Designing a minibinder against an ArnR1-like winged helix-turn-helix protein

The target is an ArnR1-like winged helix-turn-helix domain-containing protein from a Candidatus Bathyarchaeota archaeon, possibly just one domain of it. Its site is mostly helical and mixes aromatic, aliphatic and positively charged side chains.

Target sequence: MYTINISSFISGFLARSFKYRDRTTIVTDILKSISNSPFGKKKTQIMQSANLNYTQANRYIKLLIMNGFILITDTETYKITTKGLRFLQTVEQQKIRTRLM

Starting binder, 93 residues: SIPVLLDQLRSVFLKIFFAYGGGNVSPEEDREIKEALRVVLRRLKEENMSEEDRREIRKIIKVFIPDAPEEFVEIAREYFPEEMEEVEEELAQ

The predicted pose of the binder on its target:
Amino acid sequence: MYTINISSFISGFLARSFKYRDRTTIVTDILKSISNSPFGKKKTQIMQSANLNYTQANRYIKLLIMNGFILITDTETYKITTKGLRFLQTVEQQKIRTRLM
Amino acid sequence: SIPVLLDQLRSVFLKIFFAYGGGNVSPEEDREIKEALRVVLRRLKEENMSEEDRREIRKIIKVFIPDAPEEFVEIAREYFPEEMEEVEEELAQ
Repeated sequence: MYTINISSFISGFLARSFKYRDRTTIVTDILKSISNSPFGKKKTQIMQSANLNYTQANRYIKLLIMNGFILITDTETYKITTKGLRFLQTVEQQKIRTRLM
Repeated sequence: SIPVLLDQLRSVFLKIFFAYGGGNVSPEEDREIKEALRVVLRRLKEENMSEEDRREIRKIIKVFIPDAPEEFVEIAREYFPEEMEEVEEELAQ
């Protein structure tokens, strides 16, 4: 009988997310940019702040919404969620630990 | 439960997105990620899913497939061939 522990697997993902730097860096840049705006940011503002073209921005935004890291408002701005803030904090803590090692 | 399994599916696909987005994945990591995807998909396939649940699977697949390695696309197709076909038709438009 073989059963992978999905909860443990997912927890390990958070602890190791900085290992996959190219996409993790883009995601954290997006989340940082949005988190600095209490009213959220429009897609074009996200594109400018994270240096993304339209296709990239759409893909990342859809991914972040699907995973509950950001949400879209009635005025078509994007705001960070509590889950998104926790993810951002986790990644930033890993970067600090790695730099101090 | 179906909502938990769907959350697990989203998390596994997010892991795939990060792991295969430019970094090196060891053979052991590759096997673990594939096994995690198969376990979650199998458990979902065993559930008595509503049309709304199947629609949610299509949404998840549609978000992740454009960036997923082909091997993971084929794993998803193995378990949800009809949903995969619909998503691929939508993406082709």

Every structure and binding outcome here is a computed prediction, and nothing has been measured. Each round makes substitutions in the working design, the best binder so far, and compares the variant with it.

Round 1. Q: Do Glu32Asp, Val40Phe and Arg43His make a better predicted binder? A: No, a far worse one, with no reliable pose. All three sit on helix 2, where Val40 rests against the target's Ile6 while Glu32 and Arg43 only graze the target. A phenyl ring may be too bulky for valine's place, but the three effects cannot be separated.

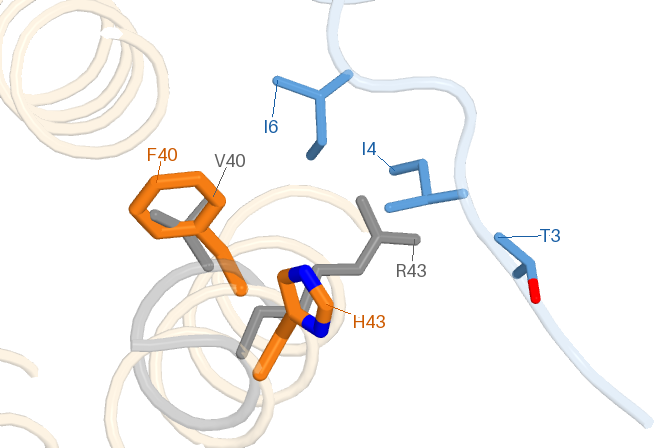
Arg43His and Val40Phe overlaid on the earlier pose near target Thr3, Ile4 and Ile6, with old side chains gray, new ones orange and target residues blue. Each close-up shows one of several predicted models, with close polar atoms joined by dashes; the description keeps to bonds found in a majority of the models.

Round 2. Q: If built, would the Lys15Val, Ala19Lys variant be expected to outbind the working design? A: Probably not; they would be even. On helix 1, Lys15 lies against target Phe9, Phe13 and Tyr20, hydrogen bonding to the last. Valine keeps only Phe13, but the binder's new Lys19 adds Phe13 to alanine's Tyr20 contact and takes over the hydrogen bond, perhaps compensating. Binder Glu29 loses its salt bridge to target Lys19 without evident net cost.

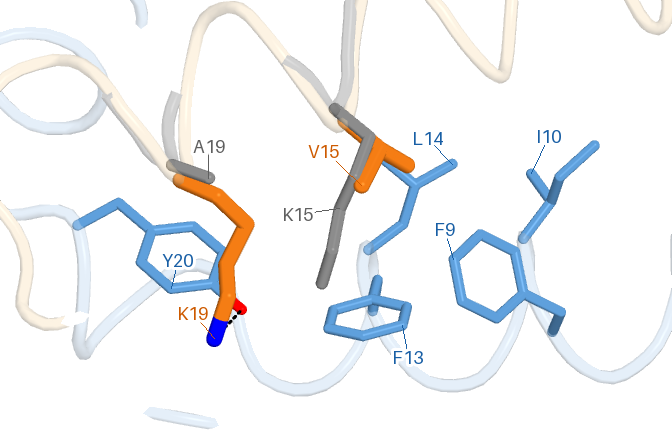
Lys15Val and Ala19Lys beside target Phe9, Phe13 and Tyr20.

Round 3. Q: Could you say whether Leu14Lys with Phe17Lys is favourable in the model? A: No, strongly unfavourable, and no dependable complex emerges. On helix 1, Leu14 meets target Phe13, Leu63, Asn67 and Phe69. Phe17 lies against target Arg23, Tyr60 and Leu63, with a backbone hydrogen bond to Arg23. Burying two positive charges among these mostly nonpolar groups, next to an arginine, is probably costly.

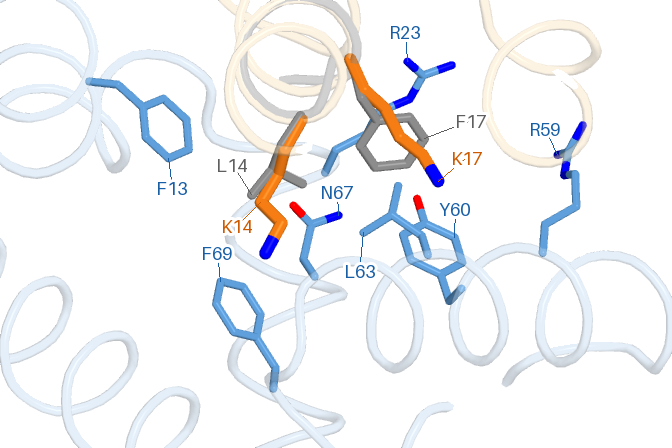
Leu14Lys and Phe17Lys overlaid on the earlier pose near target Phe13, Arg23, Tyr60 and Leu63.

Round 4. Q: Is Phe18Tyr likely to gain or lose affinity? A: It is predicted to lose a great deal, leaving the pose uncertain. Phe18, on helix 1, is surrounded by target Phe13, Tyr20, Arg23, Thr24, Val27 and Phe87. The only addition is a hydroxyl, which suggests that this pocket lacks either room or a hydrogen-bonding partner for it.

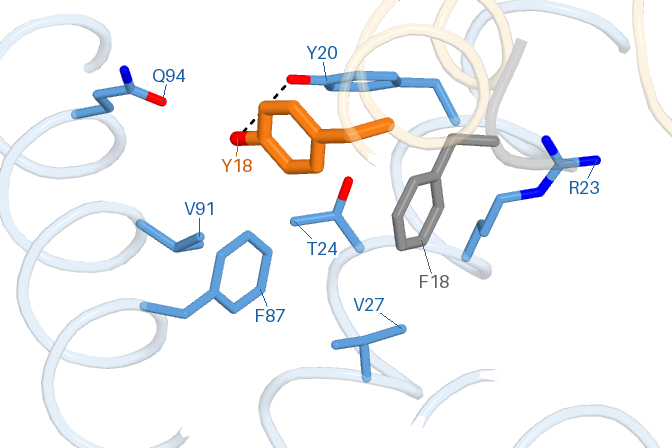
Phe18Tyr among target Tyr20, Arg23, Thr24, Val27 and Phe87.

Round 5. Q: Can we order Ser11Ala, Ala19Arg and Phe64Ile without expecting to lose binding? A: Yes, predicted binding holds steady. On helix 1, position 11 lets go of target Ile10 and position 19 of target Tyr20. On helix 3, isoleucine only brushes the target's Leu63, where phenylalanine sat against it. Glu29's salt bridge also goes, so these contacts seem dispensable here. With no gain, the working design stays.

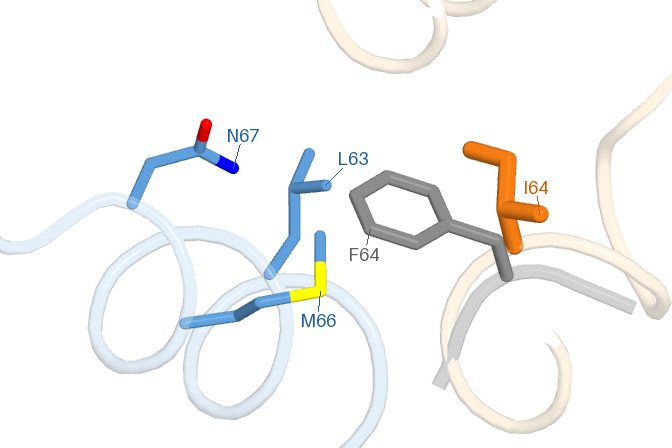
Phe64Ile near target Leu63, Met66 and Asn67.

Round 6. Q: What is the predicted impact of Gln8Met, Arg10Lys and Val63Asn on binding strength? A: It is essentially unaffected. On helix 1, Met8 keeps target Ile10 but drops Ile6, and Lys10 covers target Met66 as arginine did. On helix 3, Asn63 retains valine's contacts with target Lys62 and Met66. That spot may be exposed enough to accept a polar side chain.

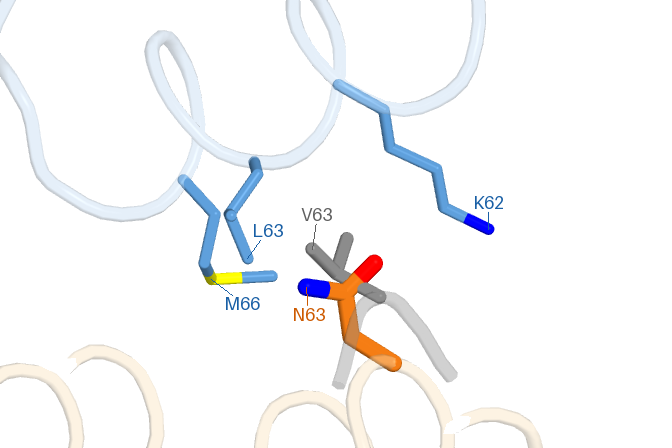
Val63Asn beside target Lys62, Leu63 and Met66.

Round 7. Q: Does Lys59Leu make this a better binder in the model? A: No, a much worse one, whose placement becomes unreliable. Lys59, on helix 3, lies against the target's Met66. Leucine would seem a natural partner for methionine, so the contacts do not explain the result. Lysine's reach or charge may matter.

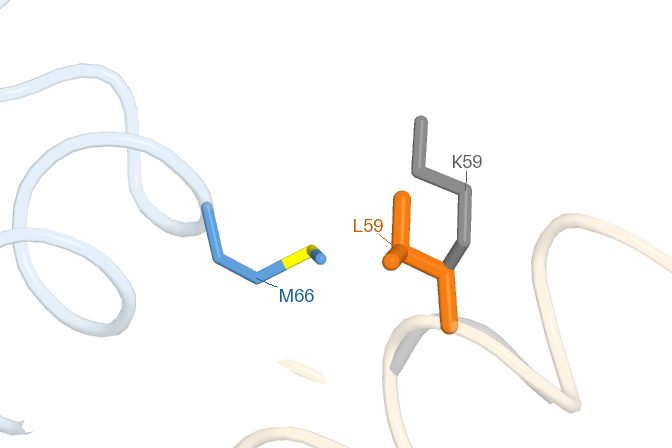
Lys59Leu overlaid on the earlier pose beside target Met66.

Round 8. Q: Would a variant with Leu14Phe, Phe17Lys and Phe64Met be expected to bind better than the working design? A: Probably not; it would fall far short, with no convincing pose. All three original side chains touch the target's Leu63, so this patch is disturbed from helices 1 and 3 at once. Phe17Lys, shared with round 3, is a suspect, though it is never tested alone.

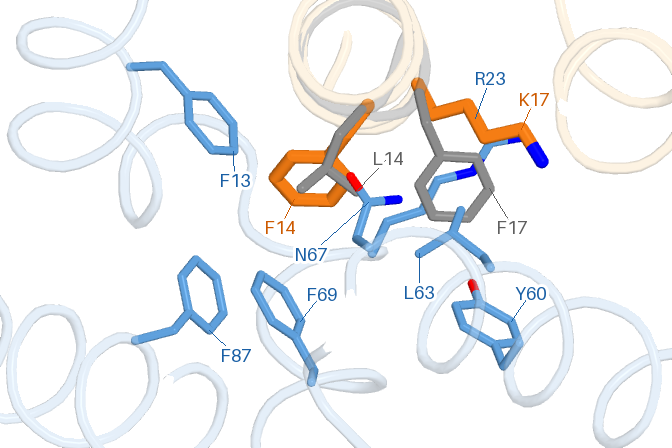
Leu14Phe and Phe17Lys overlaid on the earlier pose near target Arg23, Tyr60, Leu63 and Phe69.

Round 9. Q: Would you call Arg10Val, Leu14Ser and Lys59Phe favourable for predicted binding? A: No, heavily unfavourable, and the model finds no trustworthy arrangement. Arg10 and Lys59 both flank target Met66, while serine is probably too small and polar to replace Leu14 against target Phe13, Leu63 and Phe69. Position 59 also turns hydrophobic, as in round 7, so several causes are plausible.

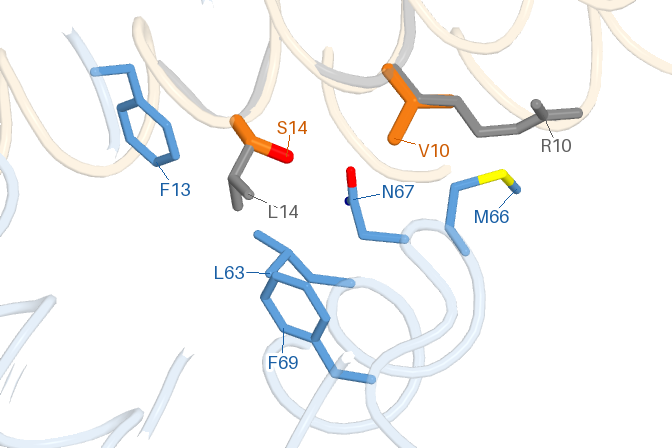
Leu14Ser and Arg10Val overlaid on the earlier pose near target Phe13, Leu63, Met66 and Phe69.

Round 10. Q: Should we expect Gly22Ser to gain or lose affinity? A: It is predicted to gain. In the loop after helix 1, glycine hardly reaches the target's Asp22, whereas serine settles against the target's Tyr20. That contact, and perhaps a less flexible loop, seems to outweigh binder Leu14 leaving target Leu63 and binder Lys59 easing away from target Met66. This variant becomes the working design.

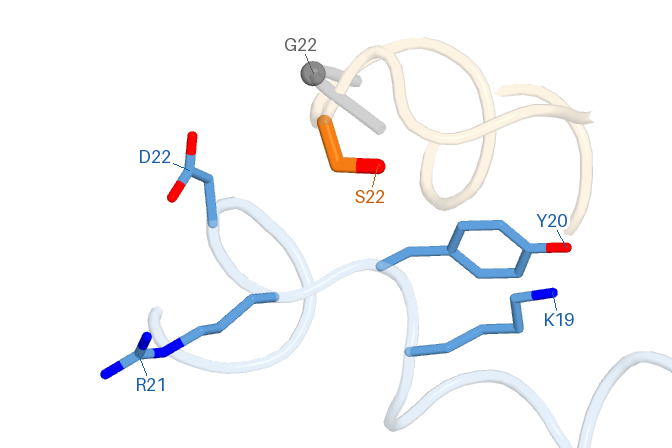
Gly22Ser beside target Lys19, Tyr20, Arg21 and Asp22.

Round 11. Q: Can we order Lys59Arg without expecting binding to suffer? A: Yes, it should hold steady in the model. Arginine restores contact with target Met66, which lysine now only skims, but brings no gain and is not kept. Set beside round 7, this suggests that a long, charged side chain matters more here than the contact itself.

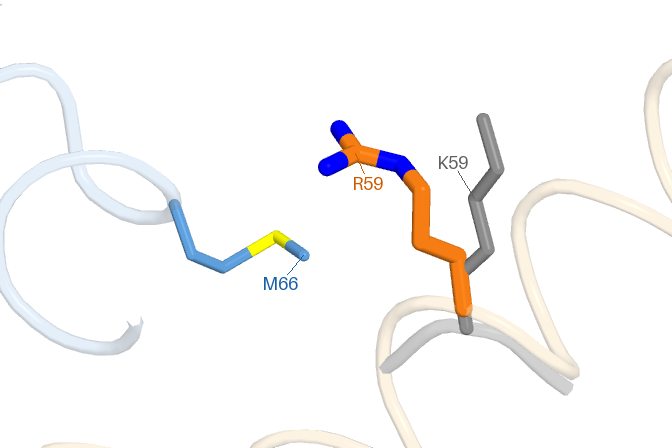
Lys59Arg beside target Met66.

Round 12. Q: How do Gln8Ile and Gly21Arg affect computed binding strength? A: It decreases sharply, and the pose is no longer dependable. Gln8 lies on target Ile6 and Ile10, while Gly21 ends helix 1 close to target Asp22 and Arg23. Arginine might crowd that turn or repel Arg23, and branched isoleucine might fit poorly where methionine was tolerated. Either could be responsible.

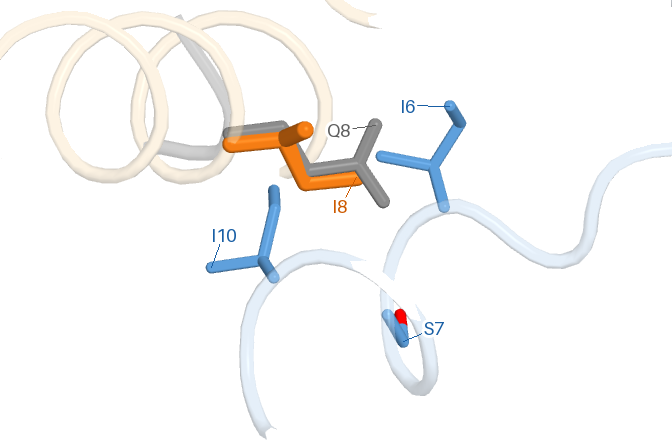
Gln8Ile overlaid on the earlier pose near target Ile6, Ser7 and Ile10.

Round 13. Q: Do Phe18Leu and Asp30Glu make a better predicted binder? A: Yes, they do. Leu18 keeps target Arg23 but gives up the ring's contacts with Tyr20, Thr24, Val27 and Phe87. Position 30, on helix 2, has no lasting target contact before or after, and binder Lys59 returns to target Met66. The contacts do not explain the gain; leucine may ease crowding, or glutamate may stabilise the helix. Both substitutions enter the working design.

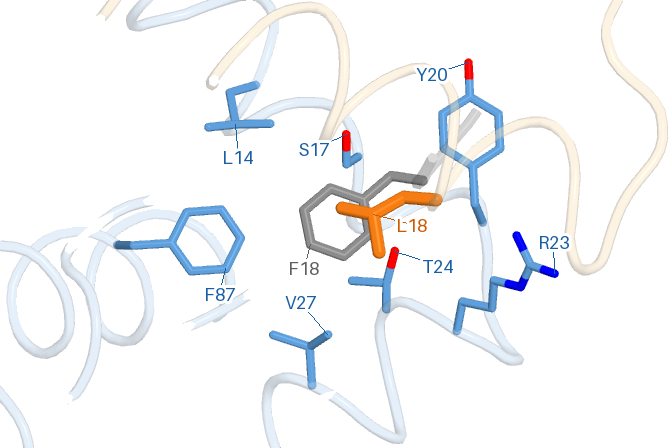
Phe18Leu among target Tyr20, Arg23, Thr24, Val27 and Phe87.

Round 14. Q: If built, would the Leu18Met, Ala19Glu, Glu29Gln variant be expected to outbind the working design? A: Probably not; it would fall short. Met18 trades target Arg23 for Thr24, Val27 and Phe87. Glu19 loses alanine's contact with target Tyr20, and Gln29 gives up the salt bridge to target Lys19. Those two contacts also vanish harmlessly in round 5, so no single cause stands out. Reaching further into the pocket is evidently not enough.

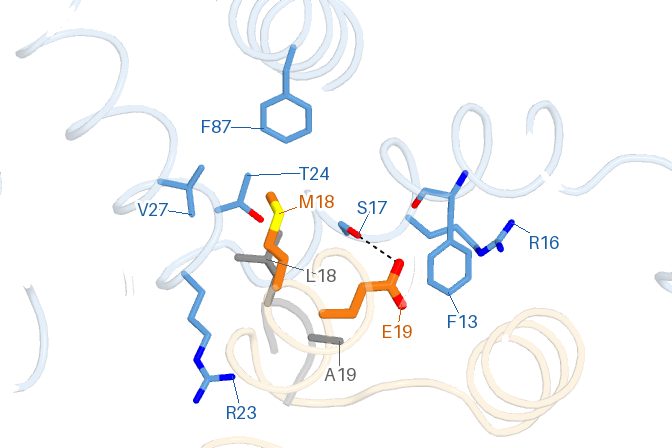
Leu18Met and Ala19Glu near target Phe13, Arg23, Thr24, Val27 and Phe87.

Round 15. Q: Could you say whether Lys15Leu, Tyr20Phe and Val39Ile are favourable in the model? A: Yes, favourable. Leu15 gives up lysine's hydrogen bond to the backbone of target Phe13 and its contact with target Tyr20, and nestles against target Phe13 and Leu14, a good match for a nonpolar side chain. Binder position 20 still only grazes target Arg23. On helix 2, Ile39 keeps target Ile6 and exchanges Tyr2 for Thr3. In the loop, Ser22 gains a hydrogen bond to the backbone of target Tyr20, and Val25 leans on that residue. No one substitution can take the credit, and all three join the working design.

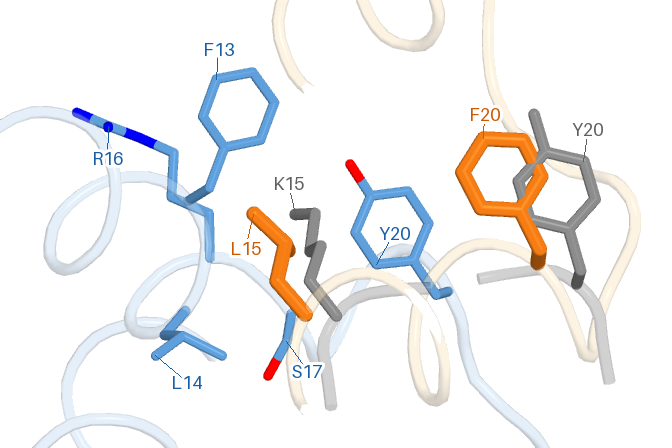
Lys15Leu and Tyr20Phe near target Phe13, Leu14, Ser17 and Tyr20.

Round 16. Q: Are Leu15Arg, Arg43Gly and Ile60Leu likely to gain or lose affinity? A: They are predicted to lose a lot. Arg15 keeps target Phe13 but loses target Leu14, and the loop's Ser22 and Val25 both release target Tyr20. Gly43 drops a faint contact and may weaken helix 2, while Leu60 meets target Met66 just as isoleucine did. The loosened loop could contribute, though the cause is not isolated.

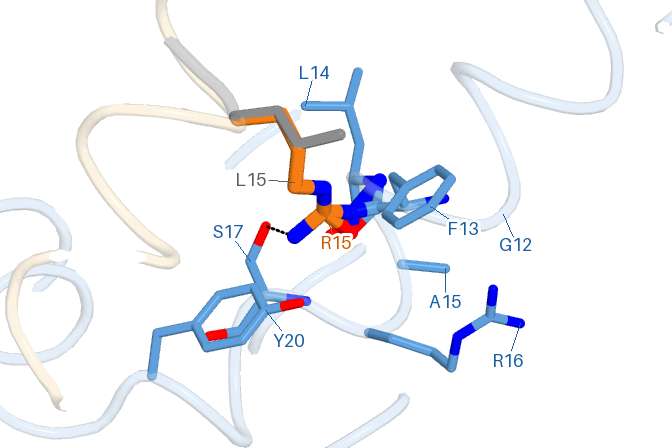
Leu15Arg near target Phe13, Leu14, Arg16 and Tyr20.

Round 17. Q: Can we order Phe17Leu and Ala36Leu without expecting to lose binding? A: No, predicted binding drops steeply, and no credible pose remains. Leucine lacks the flat ring that Phe17 lays against target Arg23, Tyr60 and Leu63. On helix 2, Ala36 sits against target Phe9, where a larger side chain may push the proteins apart.

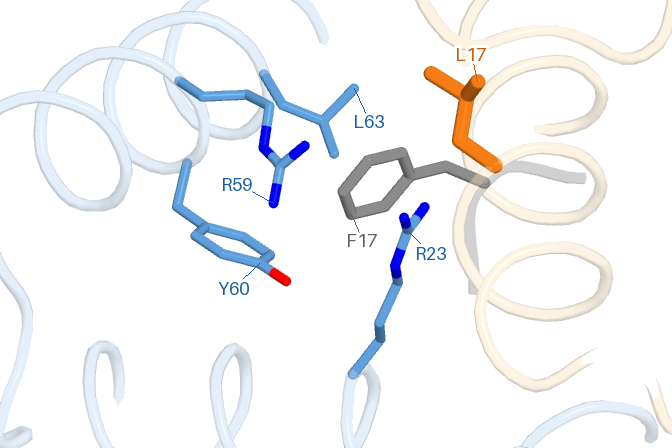
Phe17Leu overlaid on the earlier pose near target Arg23, Arg59, Tyr60 and Leu63.

The best design overall comes from round 15 and carries Lys15Leu, Phe18Leu, Tyr20Phe, Gly22Ser, Asp30Glu and Val39Ile. It is predicted to bind far better than the start, with a confidently modelled interface.

Final sequence: SIPVLLDQLRSVFLLIFLAFGSGNVSPEEEREIKEALRIVLRRLKEENMSEEDRREIRKIIKVFIPDAPEEFVEIAREYFPEEMEEVEEELAQ

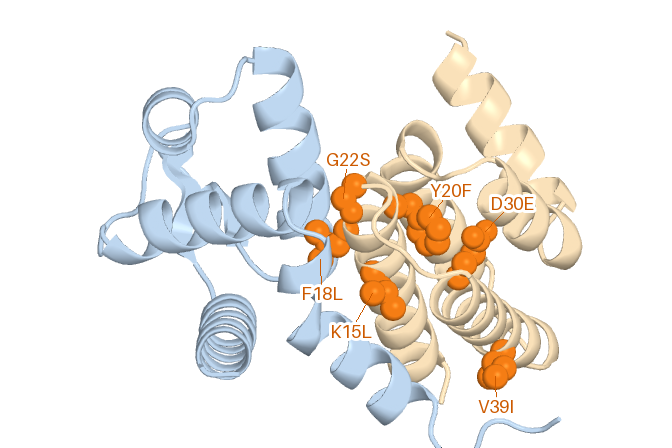
The final complex, with the target pale blue, the binder pale orange and side chains that differ from the start as orange spheres.

What does this target want from a binder? The predictions favor a nonpolar face on helix 1: Leu14 against target Asn67 and Phe69, Leu15 against target Phe13 and Leu14, Phe17 against target Arg23, Tyr60 and Leu63, and Leu18 against target Arg23 and Thr24. They also favor serine at loop position 22, beside target Tyr20, and lysine or arginine at 59. In the final model, binder Ala36 and Ile39 meet target Phe9 and Ile6, helix 3 covers target Met66, and binder Asp7, Glu29 and Asp67 form salt bridges with target Lys83, Lys19 and Arg59, respectively. Binder positions 11, 19 and 63 appear more forgiving.

The clearest things to avoid are tyrosine at 18 and leucine at 59, each strongly disfavored on its own. The predictions also argue against replacing Leu14 or Phe17, or adding bulk at 21, 36 or 40, although that evidence comes only from combined substitutions.